# Nanobody mutants against a Helicobacter DUF4333 domain-containing protein

Target, a DUF4333 domain-containing protein from Helicobacter: MKKLGAFVMSVVVTGMLSGCFDSTPSCDNKVITQHLNDVLTELYKNVATFSLSEYKTERVDDNAKKVTCQAKISVTAFGQTNTDILRYTAQNTGKDIEVEILDD

Starting nanobody, numbered sequentially rather than by an antibody scheme: EVQLVESGGGVVQPGGSLRLSCAASGFTISSSYMYWYRQAAGIERELIASINPDGNPYYVKSVKGRFTISRDNSENTMYLQMNSLRAEDTGLYYCAKPERKSFVKPLLFPEKNFYWGQGTLVTVSS

Predicted complex (target, then binder):
Amino acid sequence: MKKLGAFVMSVVVTGMLSGCFDSTPSCDNKVITQHLNDVLTELYKNVATFSLSEYKTERVDDNAKKVTCQAKISVTAFGQTNTDILRYTAQNTGKDIEVEILDD
Amino acid sequence: EVQLVESGGGVVQPGGSLRLSCAASGFTISSSYMYWYRQAAGIERELIASINPDGNPYYVKSVKGRFTISRDNSENTMYLQMNSLRAEDTGLYYCAKPERKSFVKPLLFPEKNFYWGQGTLVTVSS
Repeated sequence: MKKLGAFVMSVVVTGMLSGCFDSTPSCDNKVITQHLNDVLTELYKNVATFSLSEYKTERVDDNAKKVTCQAKISVTAFGQTNTDILRYTAQNTGKDIEVEILDD
Repeated sequence: EVQLVESGGGVVQPGGSLRLSCAASGFTISSSYMYWYRQAAGIERELIASINPDGNPYYVKSVKGRFTISRDNSENTMYLQMNSLRAEDTGLYYCAKPERKSFVKPLLFPEKNFYWGQGTLVTVSS
């Protein structure tokens, strides 16, 4: 685990896992992106609003069933909009899918 | 080296006023978003006000109309004028500069993405 990453509550996505525990998740899976939206909403609270787009796969680790992802994030606060790249991981742990936002 | 030094804290009765200063060095204050955060005992730091490079101020609801953020570019110093102080305004007040030009990551992960001063204590008590 990278020590610079702020671990803000890994949000465990509990889904119907009918026989698919052996697959690496995709970055734009709707369950994962909804979970990502929920985490970001909690982190930005009443300070900012945001939107996510342009999901890209950065790296796939099929042995760990873990994907490292990028998404374009546009954040509106203080009467202005800033755009950046948000990095996150999604990992099939065999029991659940874990999503972590990277602070890098 | 980026450094921020807050001053001007003290003890004041409810309804009183204080003016905080944040002296900056190692960068030009008008080139950056600048922020005031406060921290009450047992609570995470909370954003209360900001000023962008253009000089436009923003305030959270709880302080809007009572607090005024400003800066003096010739002194490289930011100020927070606090009027009509209330007991709930008690806390350590920090000025902050983001490590990046964008506010995206600093607002997500403030503890690791800002340069912080050491804070100045404001106590509002009767």

Every structure and every change in binding described here is computed, not measured.

## CDR3 and the surface around target Y44

Mutant: L107W; predicted classification: strongly affinity-reducing. In the starting baseline, L107 of CDR3 rests against target Y44, V47 and F78. The tryptophan mutant cannot be placed reliably, so its contacts are unknown, but an indole may be too bulky for this hydrophobic patch.

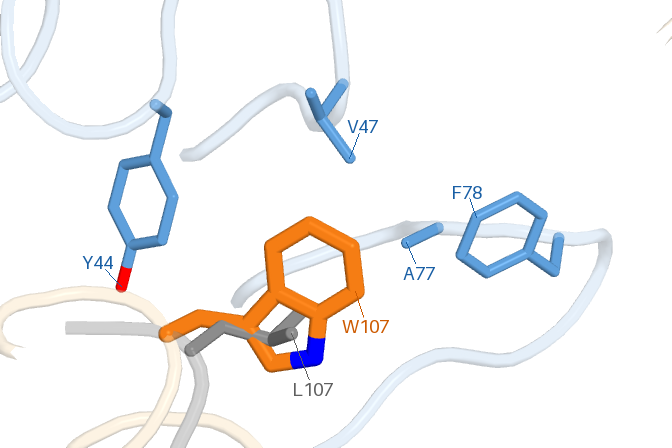
L107W, with the old side chain in gray, the new one in orange, and target Y44, V47, A77 and F78 in blue. Dashes in these pictures mark polar contacts in a single prediction; the text follows the consensus of the predictions, so the two can differ.

Per the model, Y35L with L108V probably lowers affinity for the target sharply. Y35 in CDR1 meets target F78, while L108 in CDR3 lies against the helical target residues L40, L43 and Y44. No dependable structure emerges for the mutant. Both replacements are smaller and could leave gaps, but neither is tested alone.

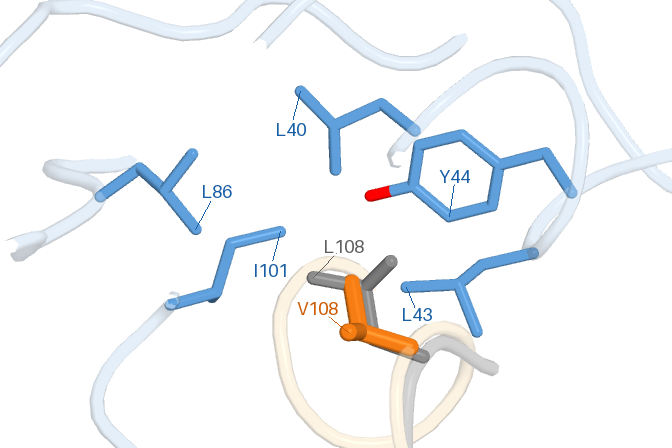
L108V beside target L40, L43, Y44, L86 and I101.

## CDR3 at the target's strands and C-terminal end

Predicted affinity following F103W and K105L turns out lower. The nanobody's F103 touches target V75, A77, F78, Q80 and N82, with a backbone hydrogen bond to N82. Its K105 forms a salt bridge with target D104 and hydrogen-bonds to that residue's backbone. A leucine side chain can do neither, and tryptophan needs more room, though the uncertain pose leaves the cause open.

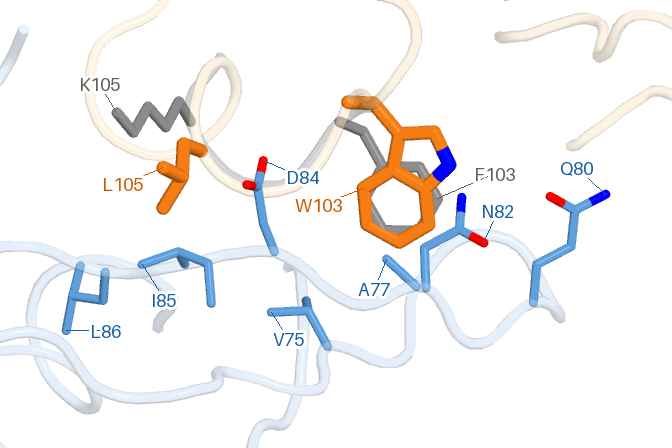
F103W and K105L with target V75, A77, Q80, N82 and D84.

If F109K and K112F were made, binding would probably be severely compromised. In the baseline, F109 sits against target I101 and D103, while K112 only grazes D103. The mutant has no well-defined pose. Losing the ring beside I101 is a plausible cost, but it cannot be separated from the change at position 112.

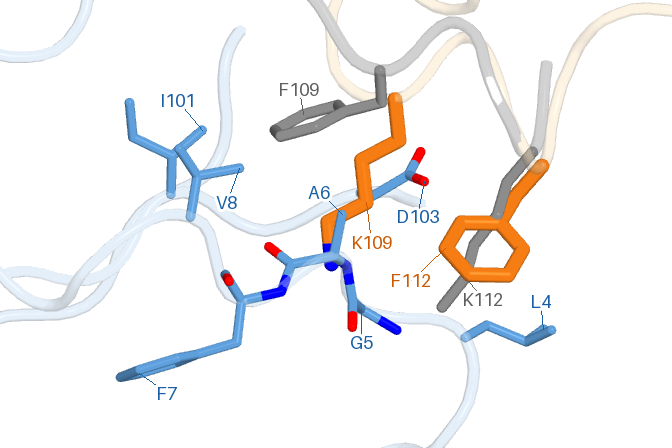
F109K and K112F laid onto the baseline's pose, with target L4, F7, I101 and D103.

Mutant: F103W alone; predicted classification: affinity-reducing. This mutation is therefore unfavorable even without K105L. Its placement remains unresolved, but the larger ring system may fit less well where phenylalanine covers target V75, A77 and F78.

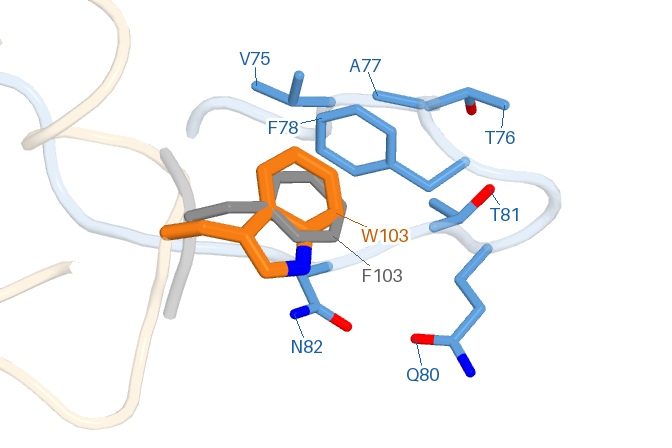
F103W among target V75, A77, F78, Q80 and N82.

According to the model, K112V probably lowers affinity. The original lysine makes only glancing contact with target D103, and the mutant yields no trustworthy complex, so the contacts do not explain the decline.

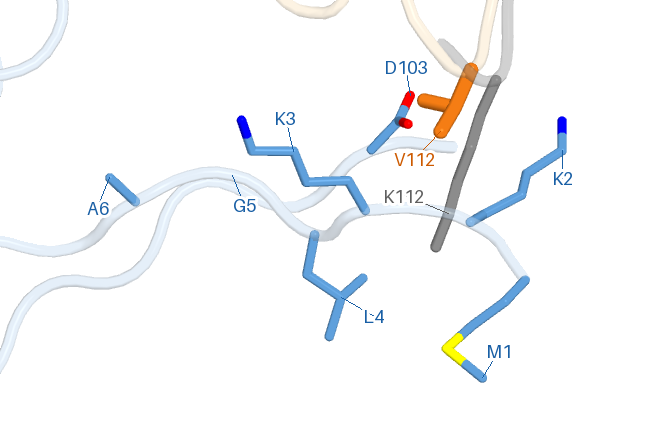
K112V with target M1 through A6 and D103.

Computed affinity following V104P turns out much lower. The nanobody's V104 makes a backbone hydrogen bond to target Y44 and nestles against V75, N82 and D84. The mutant's pose is uncertain. Proline lacks an amide hydrogen and restricts the backbone, so it may disturb that bond or the shape of the loop.

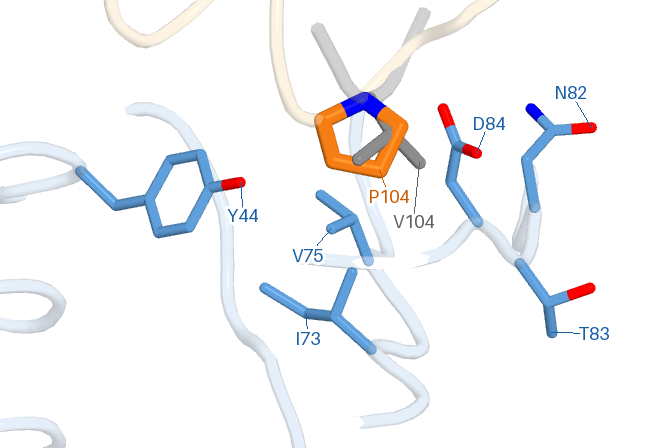
V104P near target Y44, I73, V75, N82 and D84.

If F109S were made, binding would probably be weakened. Serine offers little of the nonpolar surface that phenylalanine lays against target I101 and D103. Although no reliable structure shows the result, this single mutation suggests that the ring contributes.

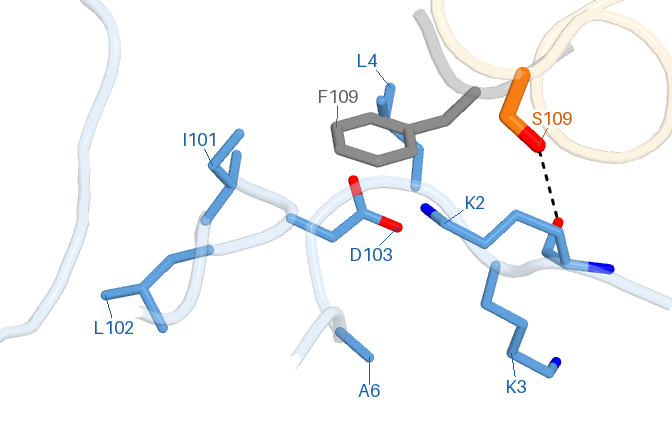
F109S with target K2, L4, I101, L102 and D103.

Mutant: K112N; predicted classification: affinity-enhancing. It becomes the baseline. Where lysine brushes target D103, asparagine brushes both K2 and D103, and elsewhere the salt bridge from nanobody K105 to target D104 disappears. These contacts do not account for the gain. Removing a positive charge near target K2 might help, but valine also removes it and fares worse, so asparagine's polarity or backbone preferences may matter too.

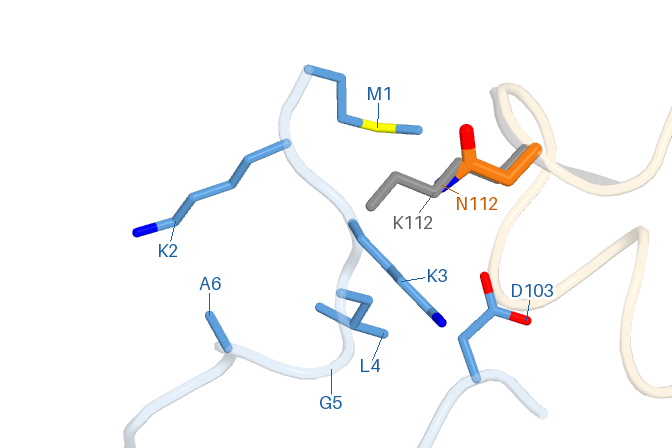
K112N with target M1 through A6 and D103.

Per the model, V104L probably lowers affinity greatly relative to this new baseline. Leucine keeps the hydrophobic character of the valine that contacts target V75, N82 and D84, yet the mutant finds no convincing pose. Together with the proline result, this suggests a close fit that suits valine's compact, β-branched shape and its backbone bond to target Y44.

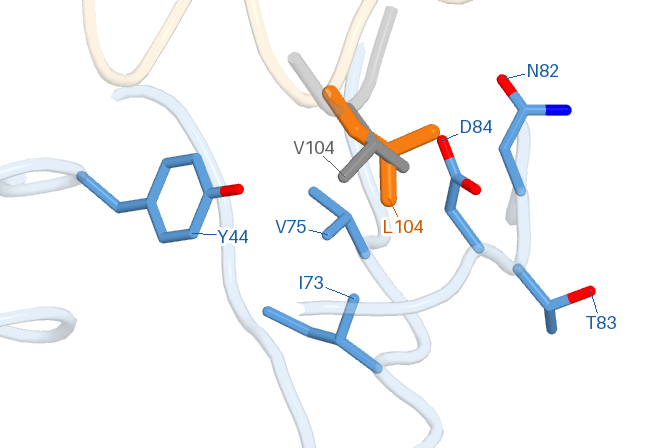
V104L near target Y44, I73, V75, N82 and D84.

Modelled affinity following F103A turns out far lower. Alanine removes the ring from the residue spanning target V75, A77, F78, Q80 and N82, and the complex becomes uncertain. With both a smaller and a larger side chain disfavored, phenylalanine appears well matched in size.

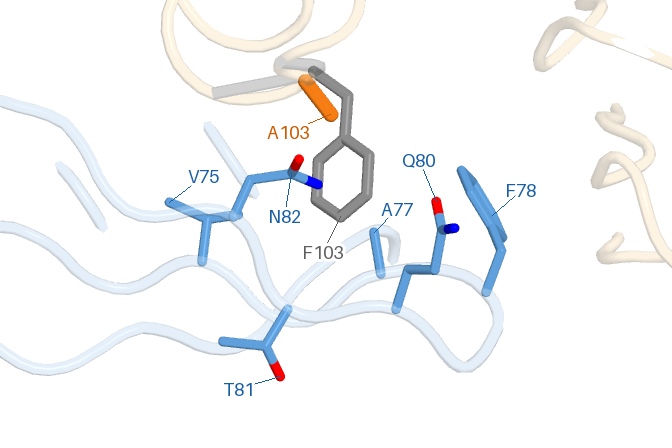
F103A among target V75, A77, F78, Q80 and N82.

## CDR2 and CDR3, from target F78 to I101

If D54N and E99R were made, binding would probably be improved, and both join K112N in the baseline. D54 in CDR2 skims target Q80, whereas N54 makes no lasting contact. Position 99 in CDR3 has no stable contact before or after. Nearby, nanobody S50 regains the contact with target F78 that it has in the starting design. The pair makes the nanobody more positive and may act through electrostatics or loop shape, but neither mutation can be credited alone.

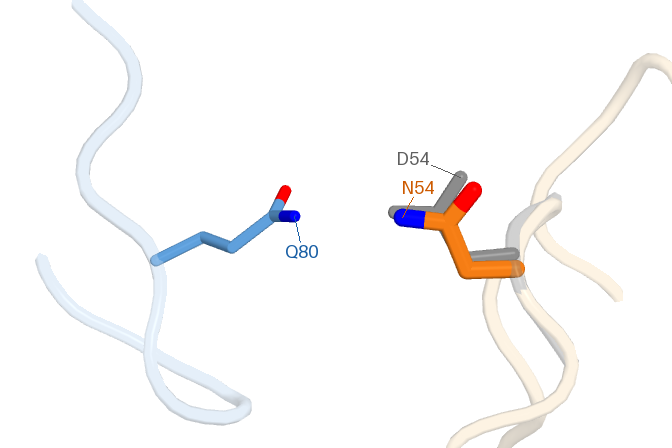
D54N with target Q80.

Mutant: F103W, now on the updated baseline; predicted classification: strongly affinity-reducing. Tryptophan reaches the same target residues as phenylalanine, but the backbone hydrogen bond to target N82 is lost, as is the contact between nanobody S102 and N82. The likely lesson is that the larger ring fits only by shifting the loop away from the target strand.

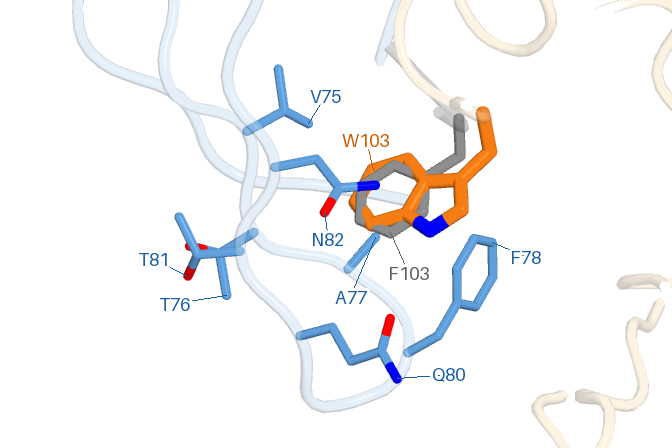
F103W beside target V75, A77, F78, Q80 and N82.

The model indicates that S102T with F109R probably lowers affinity steeply. In the baseline, S102 touches target N82, and F109 lies against target F7, I101 and D103. The mutant cannot be positioned with confidence. The effect of threonine is not isolated, but the result agrees with the lysine and serine mutants at 109: an aromatic side chain seems preferable to a polar one, even with acidic D103 nearby.

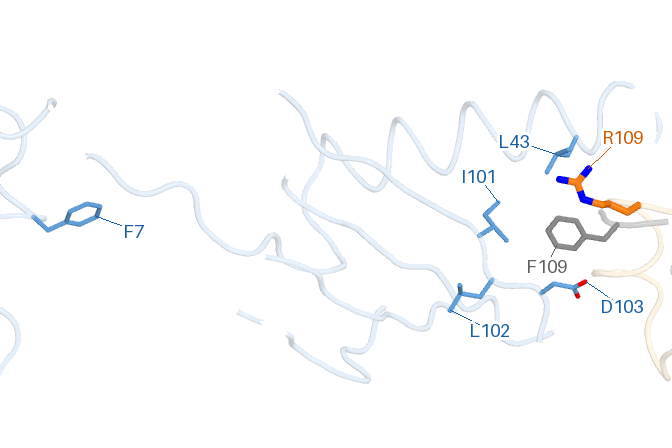
F109R with target F7, L43, I101, L102 and D103.

Predicted affinity following L108R turns out much lower. The nanobody's leucine meets a largely nonpolar surface made of target L40, L43 and Y44. Arginine gives no settled pose, presumably because its charge is costly to bury there.

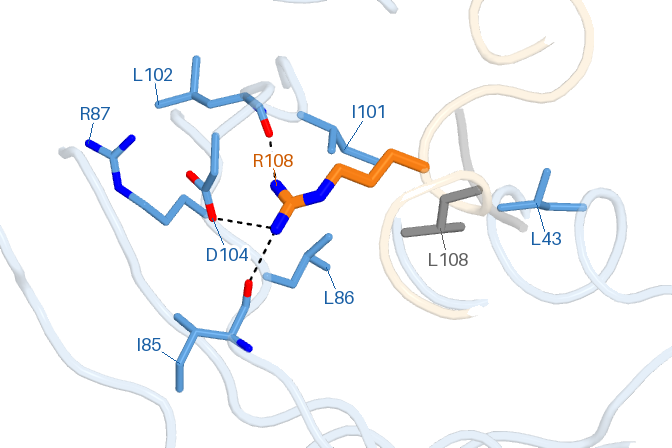
L108R with target L43, L86, R87, I101 and D104.

If S50M were made, binding would probably be improved, so it is carried into the baseline. Both serine and methionine at this CDR2 position touch target F78, but the longer, flexible, nonpolar methionine may cover the ring better. Elsewhere, nanobody S102 gains a hydrogen bond to target N82, while nanobody Y33 loses contact with F78 and R100 loses its hydrogen bond to the target's D104 backbone.

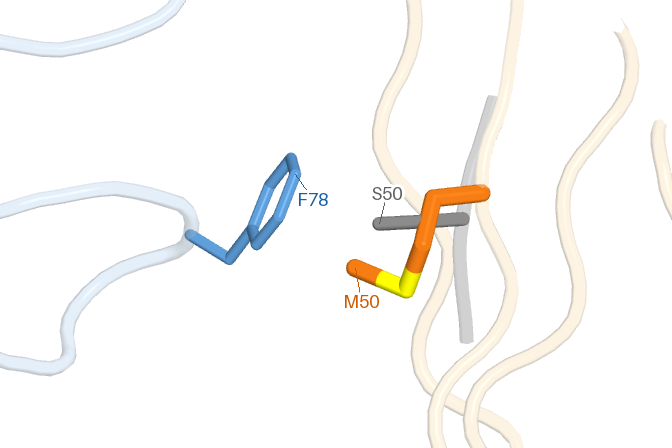
S50M beside target F78.

Mutant: L107Y; predicted classification: strongly affinity-reducing. Tyrosine keeps leucine's contacts with target Y44 and V47 but touches A77 in place of F78. Nanobody Y35 and F103 also lose F78, and S102 loses its hydrogen bond to target N82. As may be true of tryptophan here, a large aromatic side chain seems to disrupt the cluster around F78.

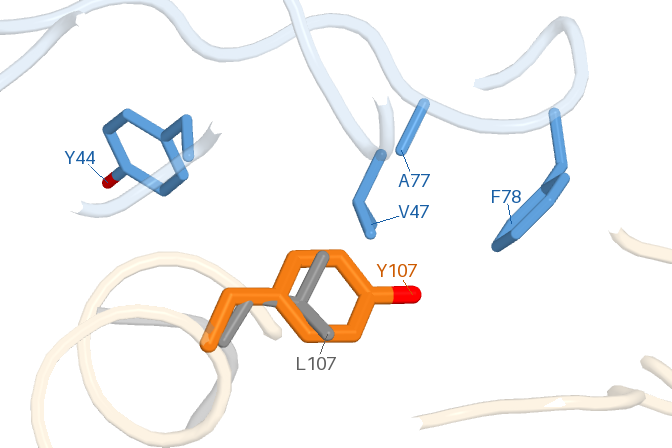
L107Y among target Y44, V47, A77 and F78.

## The whole interface

The highest-ranked design carries S50M, D54N, E99R and K112N. It has a confidently modelled interface and is predicted to bind far better than the starting nanobody.

Its sequence: EVQLVESGGGVVQPGGSLRLSCAASGFTISSSYMYWYRQAAGIERELIAMINPNGNPYYVKSVKGRFTISRDNSENTMYLQMNSLRAEDTGLYYCAKPRRKSFVKPLLFPENNFYWGQGTLVTVSS

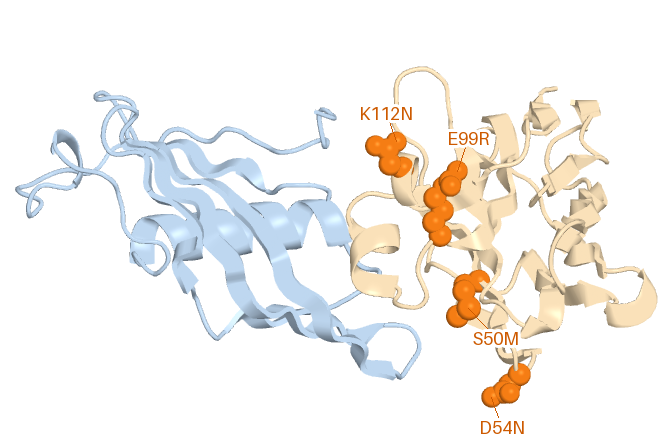
The whole final complex, with the target in pale blue, the nanobody in pale orange, and side chains that differ from the start as orange spheres.

The predictions favor a binder that surrounds target F78 with aromatic and aliphatic side chains, here Y35, L47, M50, Y58, F103 and L107. Methionine is preferred to serine at 50. In CDR3, they favor phenylalanine at 103 and valine at 104, which make backbone hydrogen bonds to target N82 and Y44, respectively. They also favor leucine at 107, leucine at 108 against the target helix, and phenylalanine at 109 beside target I101.

Hydrogen bonds complete the modelled interface, from nanobody Y33, S102 and N113 to target Q80, N82 and D103, respectively. At the periphery, asparagine is preferred at 112, as is the pair N54 and R99, while the bonds to target D104 appear dispensable. The predictions argue against larger aromatics at 103 or 107, alanine at 103, proline or leucine at 104, arginine at 108, polar replacements at 109, and valine at 112.